# Mutating a minibinder against a HicB family antitoxin

The target is a HicB family antitoxin from a type II toxin-antitoxin system of Acetobacteraceae. Its binding site spans helices, strands and loops, mixing nonpolar patches with many acidic side chains.

Target sequence: MTTQVYPAILLKDAGAAADAPIGVVFPDLPGCTSQGDDPRHAAEMAMEALAAHAEATAADGENLPEPSAPGTTPDWLDPRESEVVAHLLVPVELPGRSVRVNITMDEGLLQRVDRAAASHGFTRSGLLAEAVRTWLRRDKDTPRRRRA

Starting binder, 94 residues: DREKYREEQVKVFRAFRKLERAAKKELEKLKEEGIELTEEEYLEALEDKEKLFVEELEELAKEGEVSDEIRRFMRMAKKVFKLYLRSLVKKFAK

Here is the predicted structure of the unmutated complex.
Amino acid sequence: MTTQVYPAILLKDAGAAADAPIGVVFPDLPGCTSQGDDPRHAAEMAMEALAAHAEATAADGENLPEPSAPGTTPDWLDPRESEVVAHLLVPVELPGRSVRVNITMDEGLLQRVDRAAASHGFTRSGLLAEAVRTWLRRDKDTPRRRRA
Amino acid sequence: DREKYREEQVKVFRAFRKLERAAKKELEKLKEEGIELTEEEYLEALEDKEKLFVEELEELAKEGEVSDEIRRFMRMAKKVFKLYLRSLVKKFAK
């Protein structure tokens, strides 16, 4: 396990009321978003969102990108539409690193894997990893406590 | 309750990643065809990806028992997806 730290930005819509919810975005992690009722709550939600995003990325068999420098903002941030409320540095515990492996399998099966992966939002490696995790869980859940 | 929020959150993140990959594939395909397009023309080509993301989130919201917190999260995700696609096109068109 390794701890990484990613910059995050707390946002409000420009002109929003003082009690409007606070959005959370991560410049390095498009789609890793959240929000809270106030800045303190939003910071808690940032930690939760980053952990969930790391889980989703690992499930896809991928690694998070390297963190940007503190204070980095996304290219799409428009100050006419959004106001930066705060900059955060958010820690996350990362799962075990992905390693490259070489395998061979039937060509037709691989094509079915690729089609299924695309339709379910997986990469090839992500689908294969999920299938293996599912099989390993079922093997442990065999009724007679592991084949007695 | 927090378990259900986490589950929906992961589903939204995966939907985002899926449609991001589809958008990138579309941009690569258009570039391989050898026709130079403007930023606006690239964005028009990606409108269906934005629409699909909104539709997927609306389907998740229709599953019932979706809290107001999850609905607010989904609105933020839709806003960011649209902005992200614009940023992606700007980088790709250069």

All structures and binding outcomes here are computed; none is measured experimentally.

The binder meets the target through its first and third helices. Each mutation is made in the incumbent, the best binder so far, and judged against it.

## Val10 to Trp

Val10, in the binder's first helix, rests against target Ala56. Replacing it with Trp is predicted to weaken binding. The indole hydrogen-bonds to the target backbone at Ala52 and spreads over Glu55, Ala56 and Ala59, while binder Arg17 loses its salt bridge to target Glu62. Accommodating the ring may displace the helix. The starting design remains the incumbent.

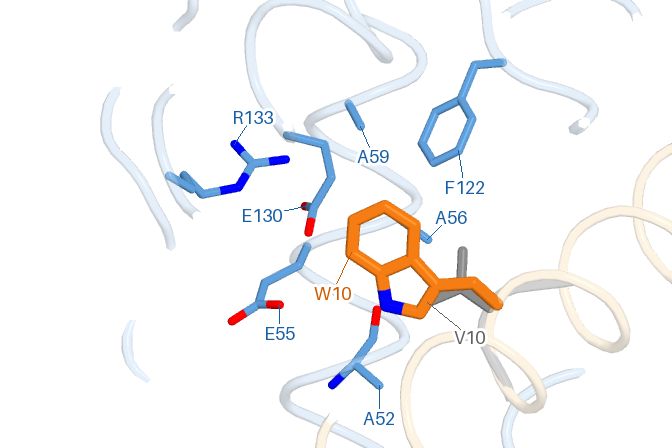
Val10 to Trp near target Ala52, Glu55, Ala56 and Ala59, with the old binder overlaid on the new pose, the old side chain gray, the new one orange and target residues blue. Throughout, dashed lines are the polar contacts of just the one model drawn; the text counts only contacts that most of the models share.

## Arg17 to Lys

Binder Arg17 forms salt bridges with target Asp60 and Glu62. The Lys mutant is predicted to bind more tightly and becomes the incumbent. In this model Lys17 only grazes target Gly121, so its own contacts do not explain the gain. Elsewhere, binder Tyr5, Arg6 and Gln9 gain contacts with target Met45, Glu48 and Thr33, respectively, although binder Phe13 loses some packing. The helix may be settling more favorably.

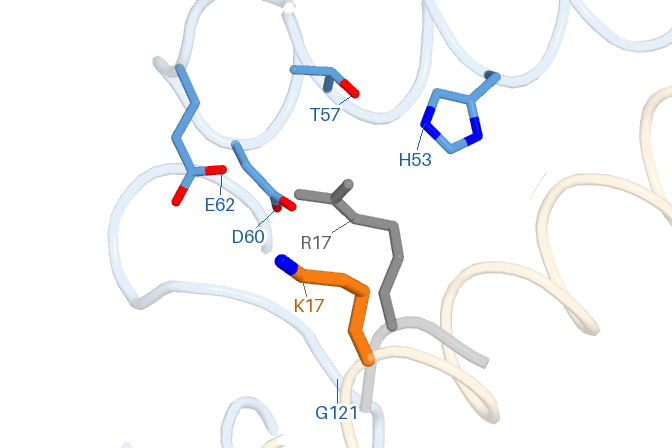
Arg17 to Lys, with target His53, Thr57, Asp60, Glu62 and Gly121.

## Tyr84 to Trp

Tyr84, in the binder's third helix, lies against target Pro30 and Trp76. Trp here is predicted to be tolerated, without a gain, so Tyr stays. The new ring packs against Pro30 alone, which apparently suffices.

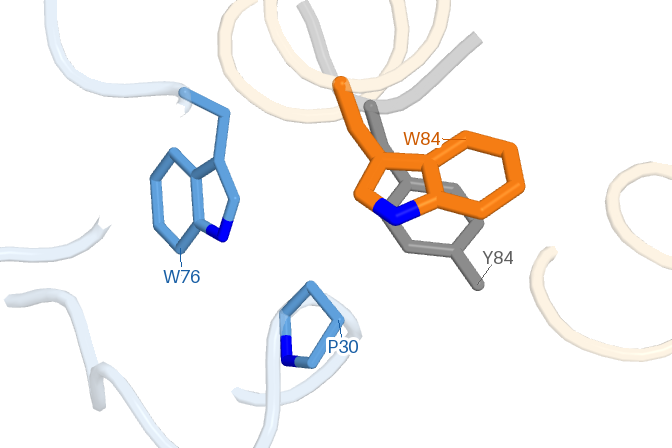
Tyr84 to Trp, with target Pro30 and Trp76.

## Tyr84 to Thr

The same Tyr, touching target Pro30 and Trp76, now becomes Thr. This mutant is predicted to bind more weakly and is set aside. Thr scarcely reaches either partner, and some first-helix contacts disappear. Together with the Trp result, this suggests that the position needs a large side chain to span the gap.

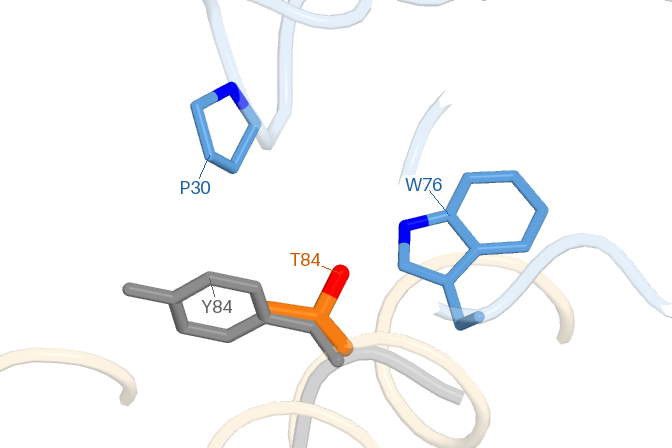
Tyr84 to Thr, with target Pro30 and Trp76.

## Ala77 to Leu

Binder Ala77 makes only glancing contact with target Thr33. Mutation to Leu is predicted to be severely damaging, and Ala is kept. Leu does press against Thr33, but binder Tyr5 and Arg6 lose contacts with target Glu48, and binder Gln9 leaves target Ala49. The larger side chain probably acts as a wedge, gaining local contact at the expense of the neighboring helix.

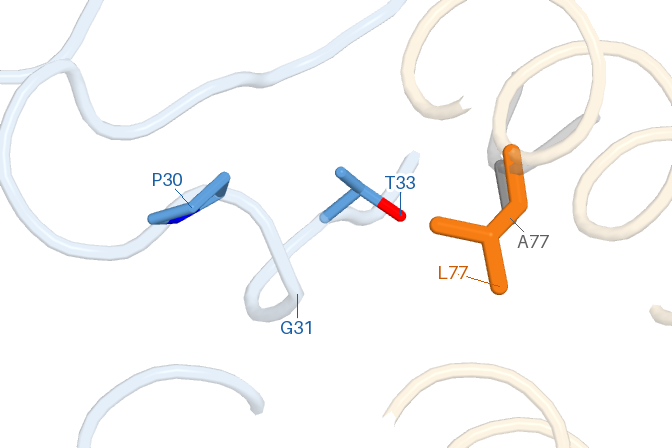
Ala77 to Leu, with target Pro30, Gly31 and Thr33.

## Phe73 to Asp

Binder Phe73 sits against target Ser34 and makes a backbone hydrogen bond with target Thr33. Asp in its place is predicted to weaken binding, so the incumbent stands. Asp still touches Ser34 and hydrogen-bonds to the target backbone at Gln35. That bond may not repay the cost of removing a ring and stripping water from a carboxylate.

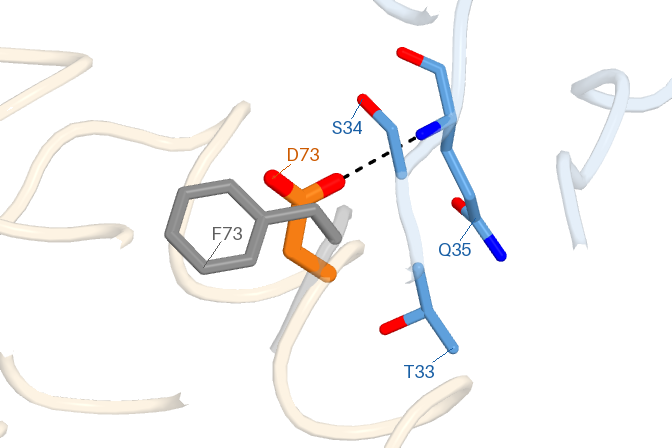
Phe73 to Asp, with target Thr33, Ser34 and Gln35.

## Arg6 to Leu

Binder Arg6 forms a salt bridge with target Glu48 and leans on target Ala52. With Leu here, the binder is predicted to bind much more weakly, and the mutation is dropped. Leu touches Glu48 but cannot pair with its charge, and binder Val10 loses contact with target Ala52. Removing a positive charge beside this acidic helix is the likely cost.

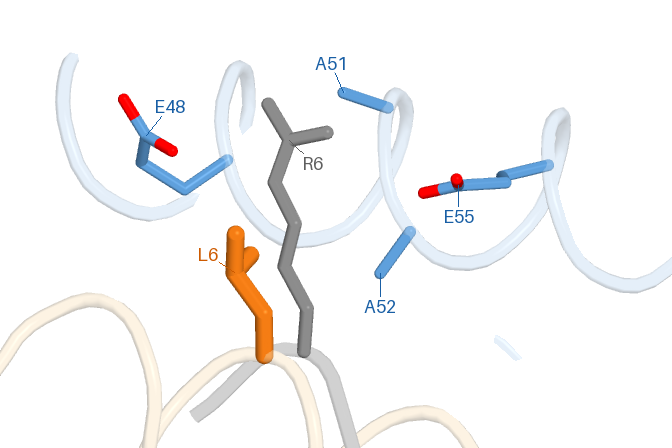
Arg6 to Leu, with target Glu48, Ala51, Ala52 and Glu55.

## Gln9 to Ile

Binder Gln9 hydrogen-bonds to the target backbone at Thr33 and contacts target Ala49. Substituting Ile is predicted to weaken binding greatly, so Gln remains. Ile meets target Ala52 instead, and its side chain cannot hydrogen-bond. The backbone bond between binder Phe73 and target Thr33 also disappears, suggesting that the Gln amide helps align the binder with this stretch of target.

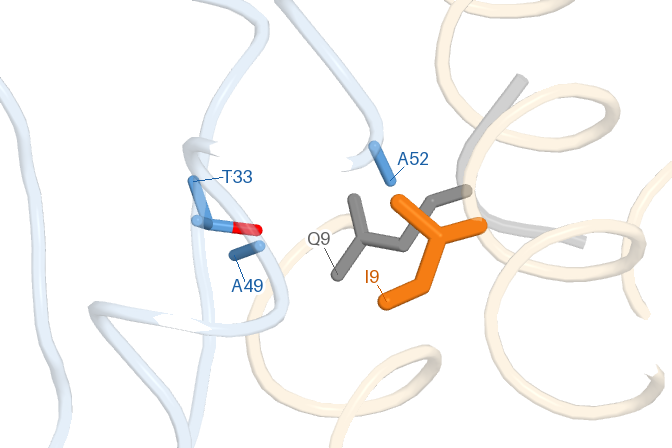
Gln9 to Ile, with target Thr33, Ala49 and Ala52.

## Leu83 to Trp

Binder Leu83 rests on target Trp76. Mutation to Trp is predicted to be advantageous, and this mutant, which also carries Lys17, becomes the incumbent. The indole nestles among target Leu11, Trp76, Leu77, Asp78, Glu81 and Ser82, with a hydrogen bond to Glu81. Binder Arg86 gains a salt bridge to target Asp78, though binder Lys79 loses its hydrogen bond to target Ser82. A broad ring with a polar NH seems to suit this partly nonpolar, partly acidic pocket.

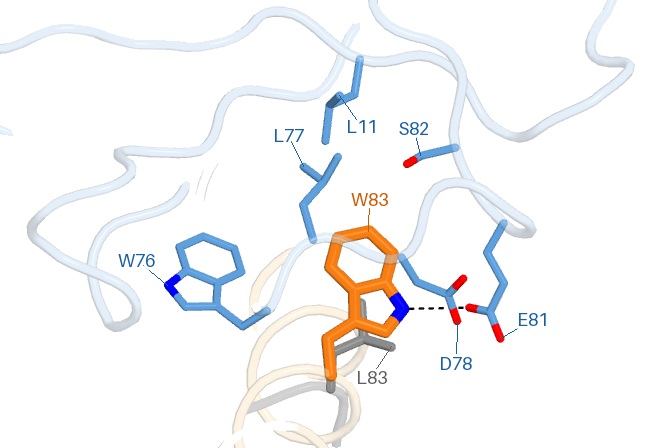
Leu83 to Trp, with target Leu11, Trp76, Leu77, Asp78, Glu81 and Ser82.

## Arg6 to Lys

Binder Arg6, still paired with target Glu48 and touching target Ala52, now becomes Lys. Predicted binding is essentially unchanged, and Arg is retained. Lys keeps the Ala52 contact and bridges to target Glu55 instead. Read alongside the Leu mutant, this suggests that positive charge matters more than which glutamate it pairs with.

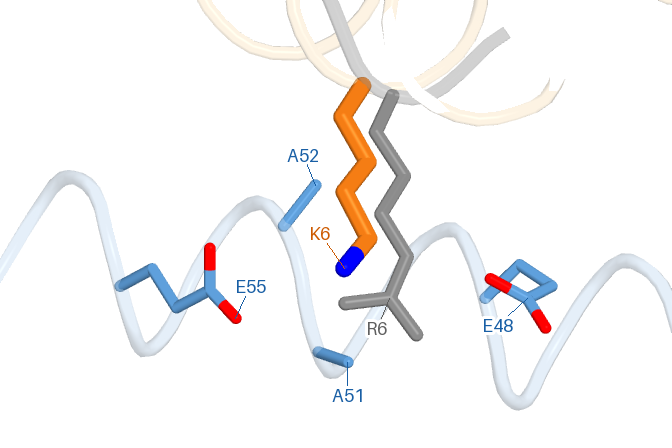
Arg6 to Lys, with target Glu48, Ala51, Ala52 and Glu55.

## Arg72 to His

Binder Arg72 lies along target Gln35 and forms a salt bridge with target Asp37. His is predicted to be tolerated but does not displace the incumbent. It keeps only the Gln35 contact, so the salt bridge may contribute little.

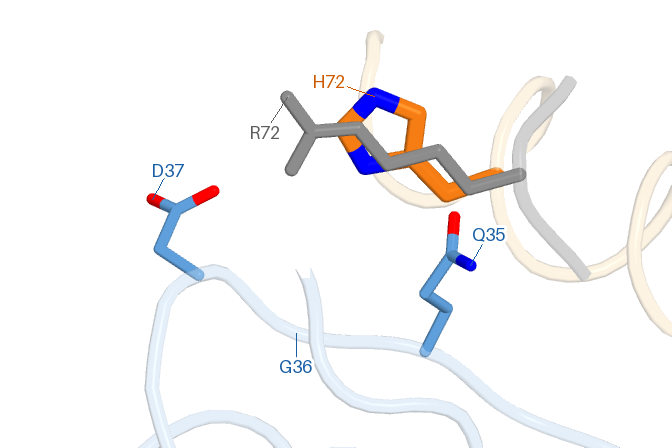
Arg72 to His, with target Gln35, Gly36 and Asp37.

## Arg75 to Lys

Binder Arg75 just brushes target Gln35. The Lys mutant is predicted to bind about as tightly and is not carried forward. Lys makes no lasting target contact, as expected of a peripheral position. The bridge from binder Arg86 to target Asp78 is lost without evident cost.

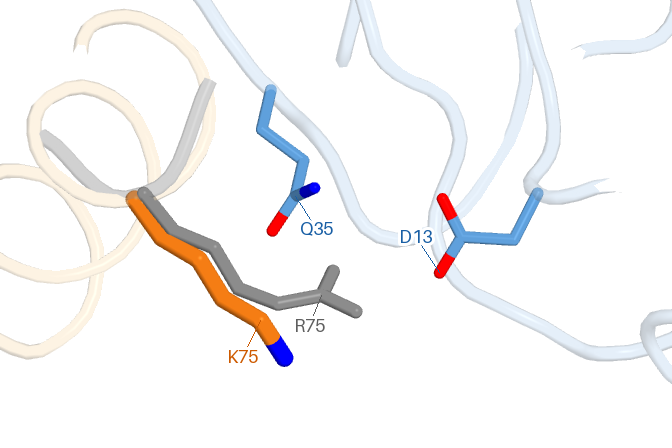
Arg75 to Lys, with target Asp13 and Gln35.

## Lys91 to His

Near the binder's C terminus, Lys91 forms a salt bridge with target Asp75. Changing it to His is predicted to be neutral, so Lys stays. His touches and hydrogen-bonds to the same aspartate, plausibly trading one polar interaction for a comparable one.

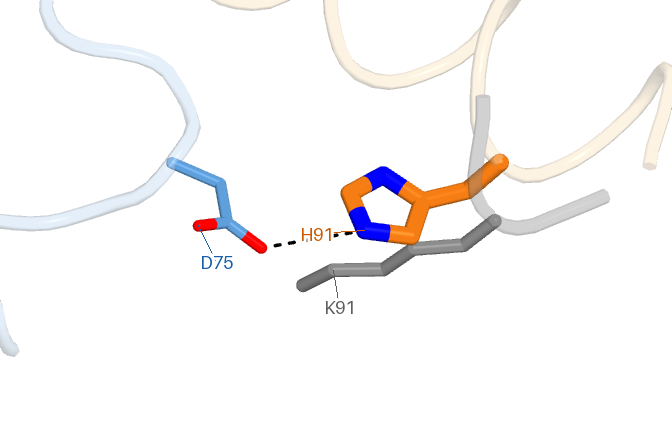
Lys91 to His, with target Asp75.

## Arg72 to Leu

Binder Arg72, the partner of target Gln35 and Asp37, is next replaced by Leu. The prediction is for little change in binding, and the incumbent holds. Leu gives up the salt bridge and lies against target Pro21, Gln35 and Gly36. As with His, contact with Gln35 appears to be enough.

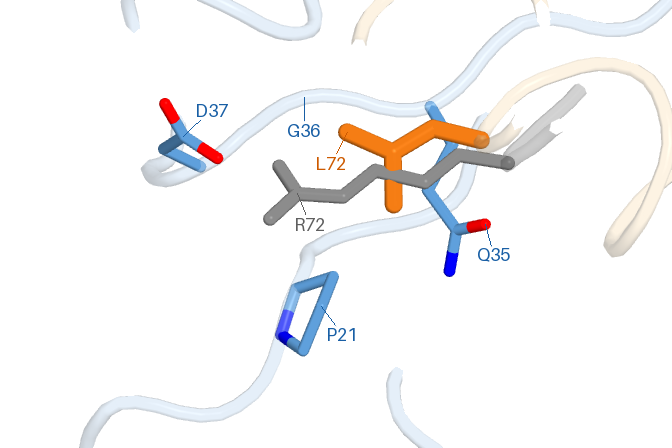
Arg72 to Leu, with target Pro21, Gln35, Gly36 and Asp37.

## Phe16 to Tyr

Binder Phe16 covers target Pro30 and Gly31. Tyr is predicted to be tolerated, with no advantage, so Phe is kept. The ring covers the same loop, suggesting that the hydroxyl matters little. New contacts between binder Lys18 and target Ser119 bring no evident benefit.

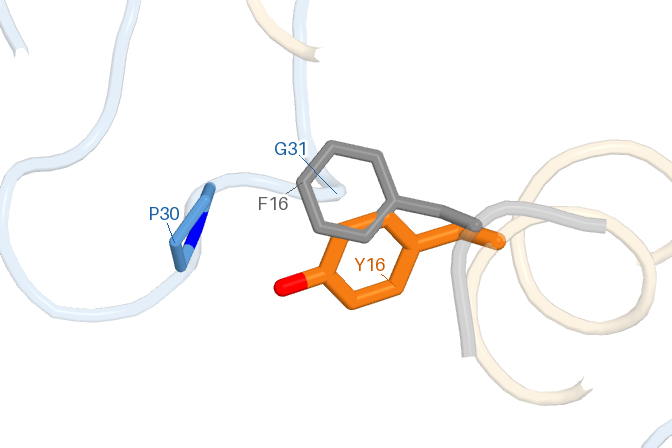
Phe16 to Tyr, with target Pro30 and Gly31.

## Arg17 to Lys with Leu83 to Trp

The best design carries these two mutations and is predicted to bind much more tightly than the starting binder.

Final sequence: DREKYREEQVKVFRAFKKLERAAKKELEKLKEEGIELTEEEYLEALEDKEKLFVEELEELAKEGEVSDEIRRFMRMAKKVFKWYLRSLVKKFAK

Its interface is modelled with confidence. Here binder Lys17 does form salt bridges with target Asp60 and Glu62, a warning against reading too much into one model of a flexible side chain.

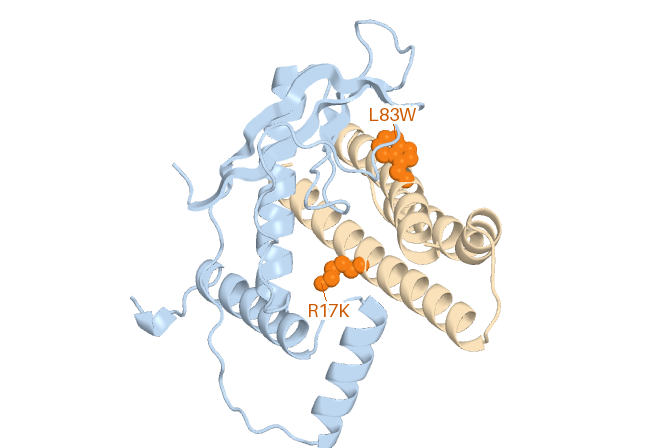
The final complex, with the target pale blue, the binder pale orange and the mutated side chains, Lys17 and Trp83, as orange spheres.

## What the target wants from a binder

On the binder's first helix, the predictions favor a positive charge at position 6 beside target Glu48 and Glu55, a hydrogen-bonding Gln at 9 facing target Thr33, and Lys over Arg at 17. On the third helix, they favor Trp at 83 in the pocket beside target Trp76, a large aromatic at 84 against target Pro30, and Phe over Asp at 73. Binder positions 16, 72, 75 and 91 accept the substitutions tried.

The predictions argue against added bulk at binder positions 10 and 77, nonpolar replacements at 6 and 9, a carboxylate at 73 and a small residue at 84. A larger side chain appears to help only where the target has room for it.